Fitting a nanobody to an AraC-type arabinose-binding domain

This site poses a mixed chemical problem: hydrophobic side chains on exposed strands lie among acidic and basic ones, and covering a charged group costs it its water. The target is an AraC-type arabinose-binding/dimerisation domain-containing protein from Bacteroidota, and the binder is a 124-residue nanobody.

Target sequence: MKLHQKLSYISLGRGGYVIYHDDQGEIKFDYEFGGGDCVAIIFVPEPNHWHKQTGRNESERLQILTFVAQQAIRDKAPGCRYEISDKFIELVNSH

Starting binder: DVQLVESGGGLVQPGGSLRLSCAYSGSIYDVLFIDWYRQAPGKERELVAGIARFIYSPADSTNYADSVKGRFTISRDSAKNTVYLQMNSLKPEDTAVYYCNARVPEDGSRADYWGQGTQVTVSS

Computed backbone of the complex, before any changes:
Amino acid sequence: MKLHQKLSYISLGRGGYVIYHDDQGEIKFDYEFGGGDCVAIIFVPEPNHWHKQTGRNESERLQILTFVAQQAIRDKAPGCRYEISDKFIELVNSH
Amino acid sequence: DVQLVESGGGLVQPGGSLRLSCAYSGSIYDVLFIDWYRQAPGKERELVAGIARFIYSPADSTNYADSVKGRFTISRDSAKNTVYLQMNSLKPEDTAVYYCNARVPEDGSRADYWGQGTQVTVSS
């Protein structure tokens, strides 16, 4: 795990960007709000396109996306859970 | 990609109602955002209402512009691949071309698709 990981956010209407930062640079992810307190989607590169689109090793993908999901919940959606798939991080209600 | 066709626009008196339809077709997506926008002459296009389908959330999520809350209702019939905008208590200021917009995942990012628009005119 990298010690300098952080997120920043750019709002553009209903959605925007979640920007991941670490020692090696930045990765910008599109996101959309679905409505409510916990319902949002972050668009992410699929595993086989990850390196081409981000410049990072595929082995880092889950670690980076897990940080993004957990930190986004702490910042924007406390009490929610997340699901990571090949194309998305989905923030969902715990209940 | 996605194709969108709006219908249901027309001329109506103040206080009347219309139901707009947005039929969507093309690629099938697990995550789909469908919004209604409107644009009056000389004004910028504005969001009216939106509905979203997610993978892990069981119910669609909806949102509305403040100017239409309580008067407009967005809904989806997934069997018909259609989103509806029920517009009640229409006012002259609702006069606009109404556009359907879809936002879908595409290669790690978001892609937008637009319909051609349908005219709504509220006049006595």
């Amino acid at each position: 795990m990298k010690l300098h990981q952080k997120l920043s956010y750019i709002s553009l209407g209903r959605g925007g960007y979640v920007i991941y930062h670490d020692d090696q640079g930045e990765i910008k992810f599109d996101y959309e709000f679905g409505g409510g307190d916990c319902v949002a989607i972050i668009f992410v590169p699929e595993p086989n396109h990850w390196h081409k689109q981000t410049g990072r090793n595929e082995s880092e993908r889950l670690q980076i996306l897990t940080f993004v999901a957990q930190q986004a919940i702490r910042d924007k959606a406390p009490g929610c859970r997340y699901e990571i798939s090949d194309k998305f991080i989905e923030l969902v209600n715990s209940h | 990609d996605v194709q969108l066709v709006e219908s249901g626009g027309g001329l109506v008196q103040p206080g009347g109602s219309l139901r707009l339809s947005c039929a969507y077709s093309g690629s099938i997506y697990d995550v789909l955002f469908i919004d209604w926008y409107r644009q009056a002459p000389g004004k910028e296009r504005e969001l009216v209402a939106g509905i979203a389908r997610f993978i892990y959330s069981p119910a669609d999520s909806t949102n509305y512009a403040d100017s239409v809350k309580g008067r407009f209702t967005i809904s989806r019939d997934s069997a018909k691949n259609t989103v509806y905008l029920q517009m009640n208590s229409l006012k002259p200021e609702d006069t606009a071309v109404y556009y359907c917009n879809a936002r879908v995942p595409e290669d790690g990012s978001r892609a937008d698709y637009w319909g051609q628009g349908t005219q709504v005119t509220v006049s006595s």

All structures and changes in binding here are computed, not measured. Numbering is sequential along each chain and follows no antibody scheme. Mutations are always in the binder, and each design is compared with the reference, the best design so far.

1. G50->L + S57->G + R110->M alters CDR2 and CDR3. G50 grazes target R14, the S57 backbone hydrogen-bonds to target E90, and R110 lies against target D30, E32 and F43, forming a salt bridge with E32. Through these mutations, predicted affinity falls. No reliable pose emerges, so the lost salt bridge is only one possible cause.

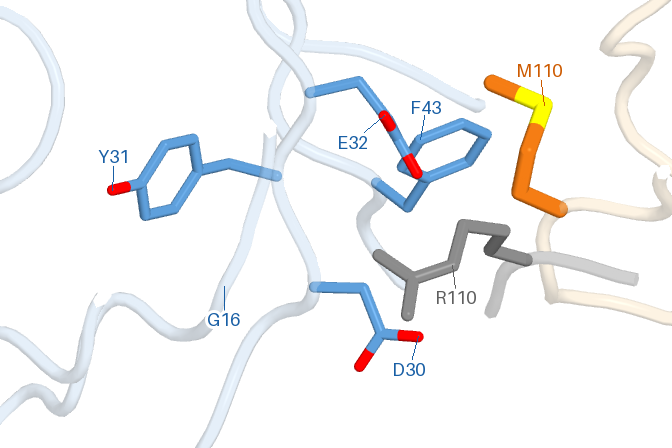
R110->M near target D30, E32 and F43, with the old side chain gray, the new one orange and target residues blue. Here and below, any dashes link polar atoms that lie close in one sampled model; the discussion ignores those that don't recur across predictions.

2. F54->P replaces a CDR2 ring that rests on target G34, V39, A40, I41 and E90. If you make this mutation, predicted binding goes down. The model cannot place the binder with confidence, but proline presumably covers less of this largely nonpolar patch and may distort the loop.

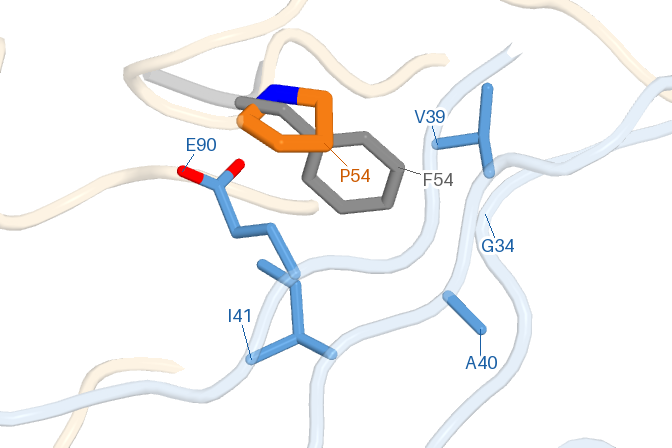
F54->P near target V39, A40, I41 and E90.

3. V31->I + Y56->S + E106->Y touches every CDR. V31 contacts target I41 and F88, Y56 lies against target E83 and E90, and E106 has no steady partner. With these mutations, the binder is expected to bind less avidly. The pose is uncertain and no single mutation can be blamed, so the starting binder remains the reference.

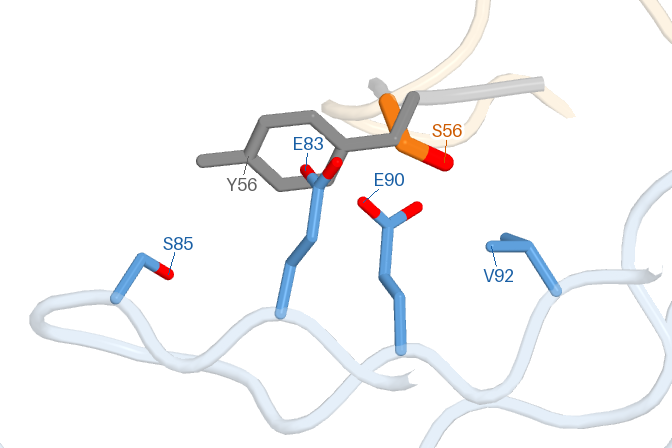
Y56->S near target E83, E90 and V92.

4. I55->P changes a CDR2 residue that contacts target F88 and makes a backbone hydrogen bond to target E90. Relative to the reference, it gives a better predicted binder and is carried forward. P55 keeps the F88 contact but loses the hydrogen bond. Proline may compensate by holding the loop in a suitable shape.

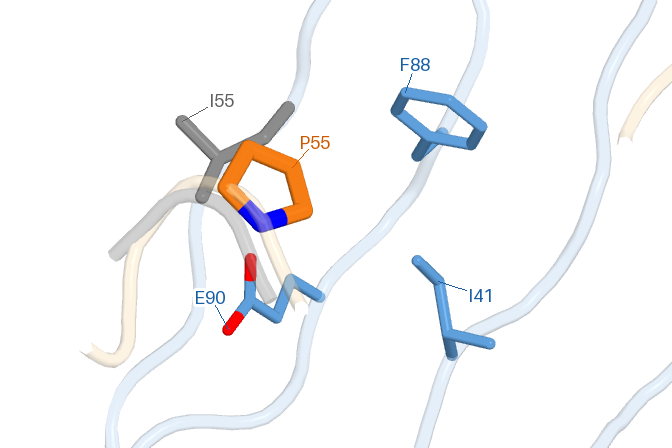
I55->P near target I41, F88 and E90.

5. F54->L + Y56->S + S57->R reworks the same loop. F54 contacts target G34, I41 and E90, Y56 lies against target E83 and E90, and S57 hydrogen-bonds to E90. Modelled affinity rises, and all three mutations are kept. L54 now meets target C38, S56 bonds to target E90 through both backbone and side chain, and R57 forms a salt bridge with target D37. These polar contacts may outweigh the hydrogen bonds that CDR3 loses to target D30 and Q53. Y56->S also appears in design 3, so the accompanying residues evidently matter.

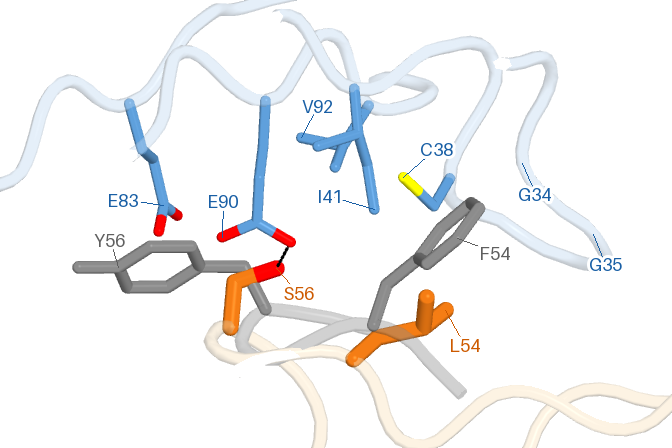
F54->L + Y56->S near target C38, I41, E83 and E90.

6. R103->V + S109->G + D112->R redistributes charge in CDR3. R103 pairs with target E32 but sits near the like charge of target R14, S109 brushes target D30 and F43, and D112 has no lasting contact. If you make these mutations, predicted binding goes up, giving a new reference. V103 rests against target E32, R112 takes over the salt bridge, and binder R110 gains another with target D30. The likely benefit is better pairing of the target's acids with less repulsion, though no mutation is tested alone.

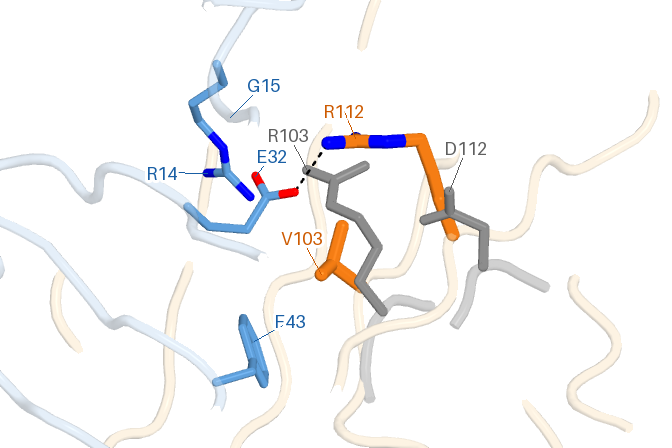
R103->V + D112->R near target R14, E32 and F43.

7. Y29->S shrinks a CDR1 residue that makes no steady contact with the target. With it, the binder is expected to bind about as before, and the reference stands. Serine finds no partner either, which suggests that this position lies outside the working interface.

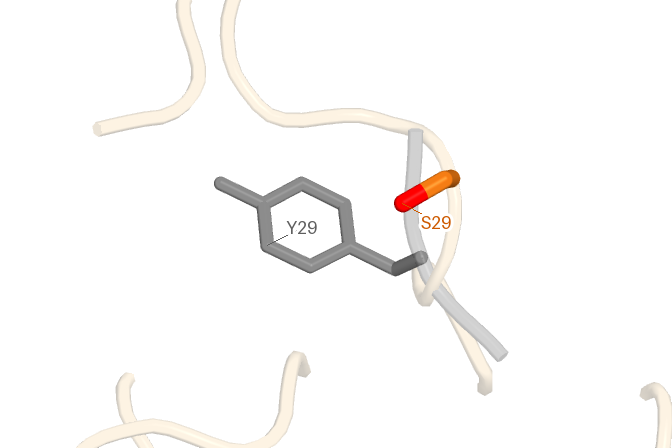
Y29->S, with no target residue close enough to draw.

8. F33->G + R110->Q changes CDR1 and CDR3. Binder F33 covers target R14, E32, G34 and I41, while R110 pairs with target D30 and E32 and leans on F43. Relative to the reference, this is a far poorer predicted binder. There is no dependable pose to inspect, but removing a broad aromatic contact and a paired charge together is a plausible cause.

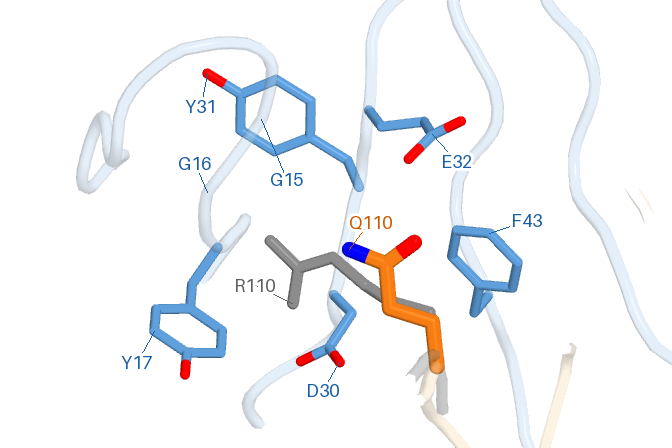
R110->Q near target D30, E32 and F43.

9. F33->L + D35->Q + S56->N replaces that same ring, the CDR1 aspartate paired with target R14, and the serine bonded to target E90. Through these mutations, computed affinity falls sharply. L33 and Q35 only skim the target, and N56 has no stable contact. New contacts from binder L47 and T62 apparently cannot make up for weakening all three sites.

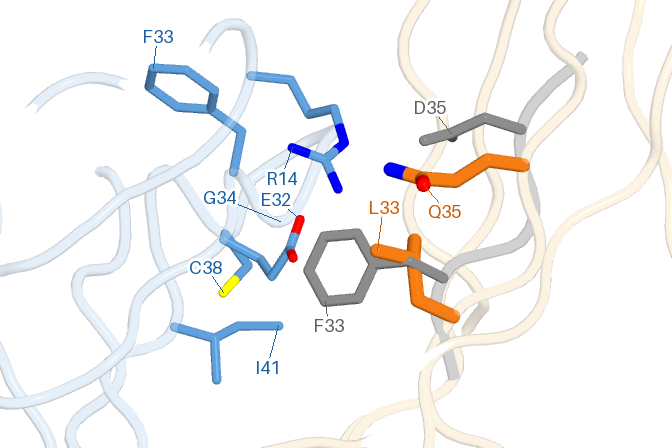
F33->L + D35->Q near target R14, E32, F33 and I41.

10. V31->I + L54->F enlarges two hydrophobic residues. V31 by now has no steady contact, and L54 touches target C38 and I41. If you make both mutations, predicted binding goes up, and both are carried forward. F54 spreads over target C38, A40, I41 and E90, and binder R57 and S61 also settle against C38. Since I31 still has no partner, the restored ring is the likelier contributor, although the pair is not separated.

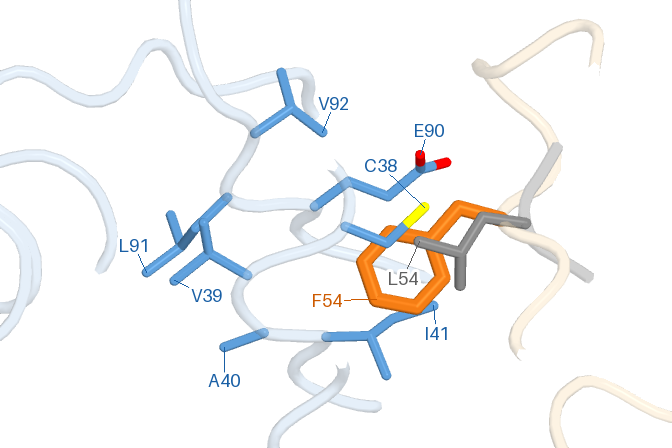
L54->F near target C38, A40, I41 and E90.

11. P105->Y + D107->H + R110->H puts aromatic rings into CDR3. P105 sits on target F43 and F88, D107 grazes target Q53, and R110 pairs with target D30 and E32. With these mutations, the binder is expected to bind far less avidly. Yet Y105 adds contacts with target K87 and V44, and H110 hydrogen-bonds to both acids. Histidine is mostly neutral, so the lost salt bridges may matter more than these gains, as may the loss of proline's stiffness.

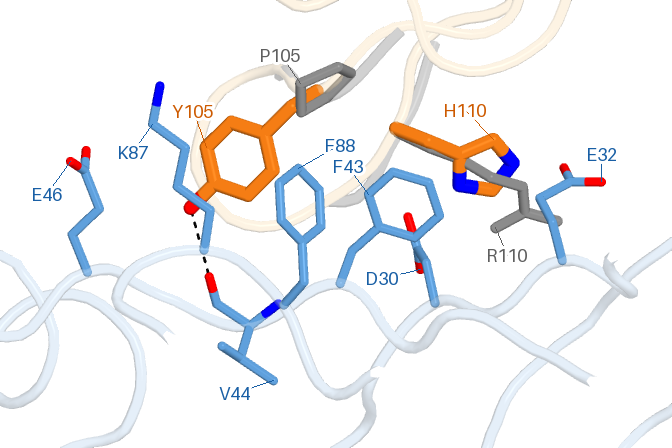
P105->Y + R110->H near target D30, E32, F43 and F88.

12. F33->P changes only the CDR1 ring, which in this reference contacts target R14, E32, F33, G34 and I41. The mutation makes a far poorer predicted binder. P33 scarcely reaches target R14 and F33, and binder P55 loses target F88. This isolates position 33 as important, probably for the area its ring covers, although proline may also disturb the backbone.

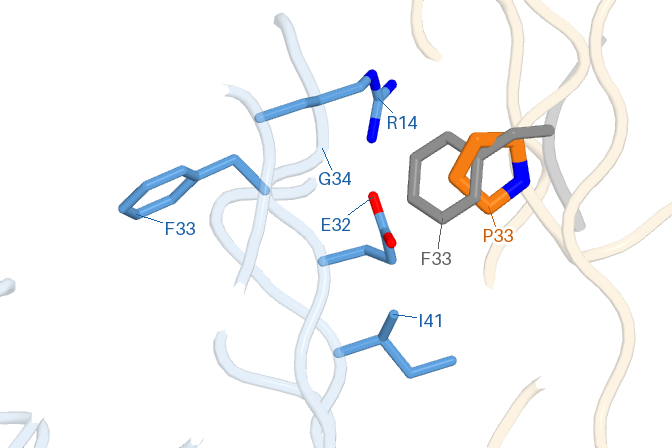
F33->P near target R14, E32, G34 and I41.

13. F33->R + V103->A + P105->G replaces the same ring, a valine in marginal contact, and the proline on target F43 and F88. Through these mutations, predicted affinity drops steeply. R33 forms a salt bridge with target E32 but lies close to target R14. A103 touches target E32, G105 hardly reaches target F43, and binder F54 loses target A40 and E90. Repulsion and lost packing probably outweigh the new ion pair.

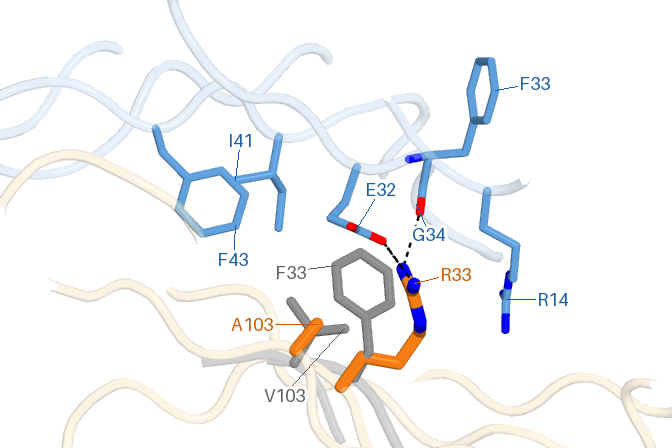
F33->R + V103->A near target R14, E32 and F43.

14. R57->A trims a CDR2 arginine that now lies along target C38 and V92, near the like charge of target R81. If you make this mutation, modelled binding goes down. A57 has no steady contact, and binder S61 and L32 lose target C38 and I41, respectively. The long side chain's packing seems to be worth more than any repulsion it brings.

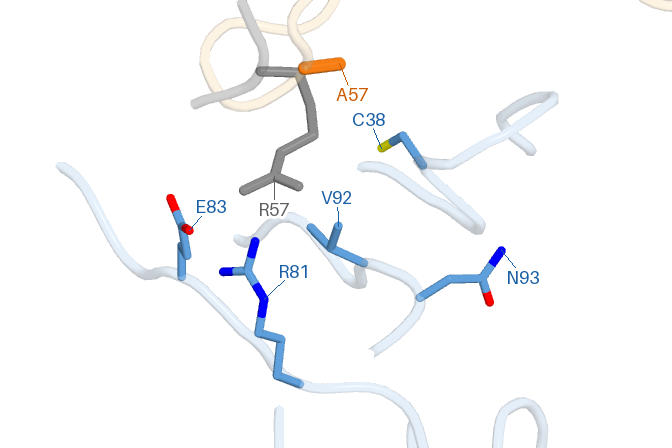
R57->A near target C38, R81 and V92.

15. R112->K swaps the CDR3 cation that pairs with target E32 near target R14. With lysine, the binder is expected to bind much as before, so the reference keeps arginine. K112 retains the salt bridge, suggesting that either positive side chain can serve here.

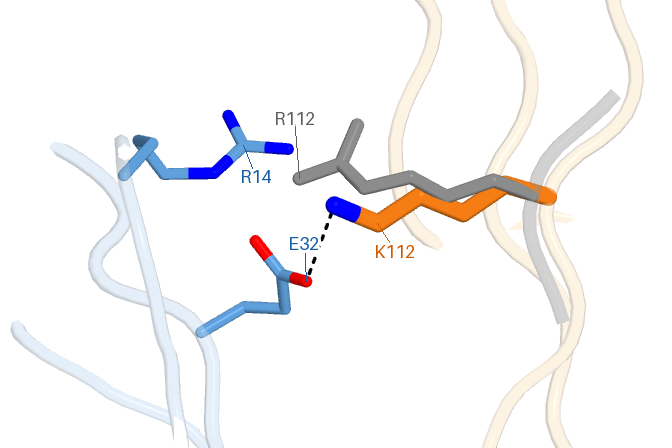
R112->K near target R14 and E32.

16. P55->K replaces the CDR2 proline resting on target F88. Relative to the reference, it makes a far poorer predicted binder. K55 recovers the backbone hydrogen bond to target E90 but leaves F88. Binder L32 also loses target I41, F43 and F88, although its neighbors pick up some of those contacts. Together with design 4, this suggests that nonpolar packing and loop shape count for more here than that hydrogen bond.

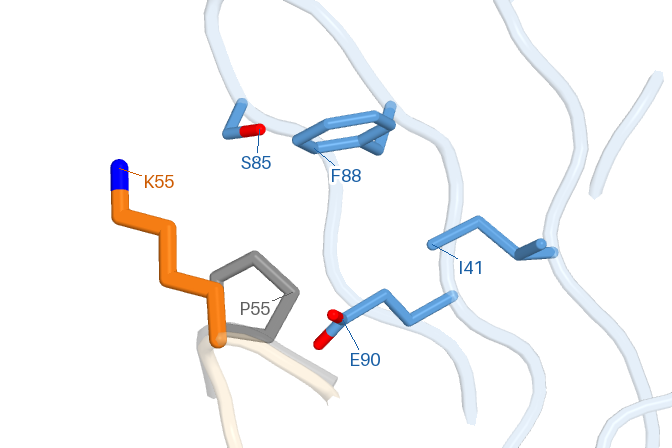
P55->K near target I41, F88 and E90.

The best overall is design 10, which is predicted to bind far better than the start. It carries V31->I + I55->P + Y56->S + S57->R + R103->V + S109->G + D112->R, with position 54 back to phenylalanine.

Final binder: DVQLVESGGGLVQPGGSLRLSCAYSGSIYDILFIDWYRQAPGKERELVAGIARFPSRPADSTNYADSVKGRFTISRDSAKNTVYLQMNSLKPEDTAVYYCNAVVPEDGGRARYWGQGTQVTVSS

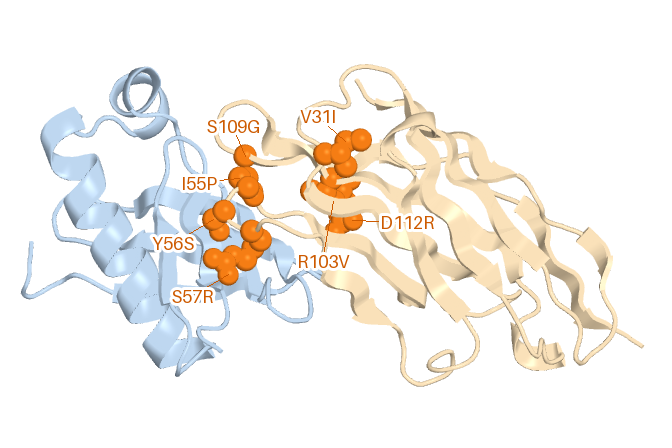
The whole final complex, with the target pale blue, the binder pale orange and side chains that differ from the start as orange spheres.

For this target, the predictions favor nonpolar cover for the strand surface. That means phenylalanine at binder positions 33 and 54, both reaching target I41, along with L32, P55 and P105 around target F88. Position 57 does better with arginine's long side chain against target C38 and V92 than with alanine. Single mutations support the choices at 33, 54, 55 and 57.

Around that patch, the predictions favor matched polar partners: binder R110 for target D30 and E32, arginine or lysine at 112 for target E32, binder D35 for target R14, and binder S56 for target E90. The case for positions 35, 56 and 110 is less direct, since it rests on contacts and combined mutations. The predictions argue against removing the ring at 33, neutralizing 110, or placing proline at 54 or lysine at 55, even when the change brings a new hydrogen bond or salt bridge.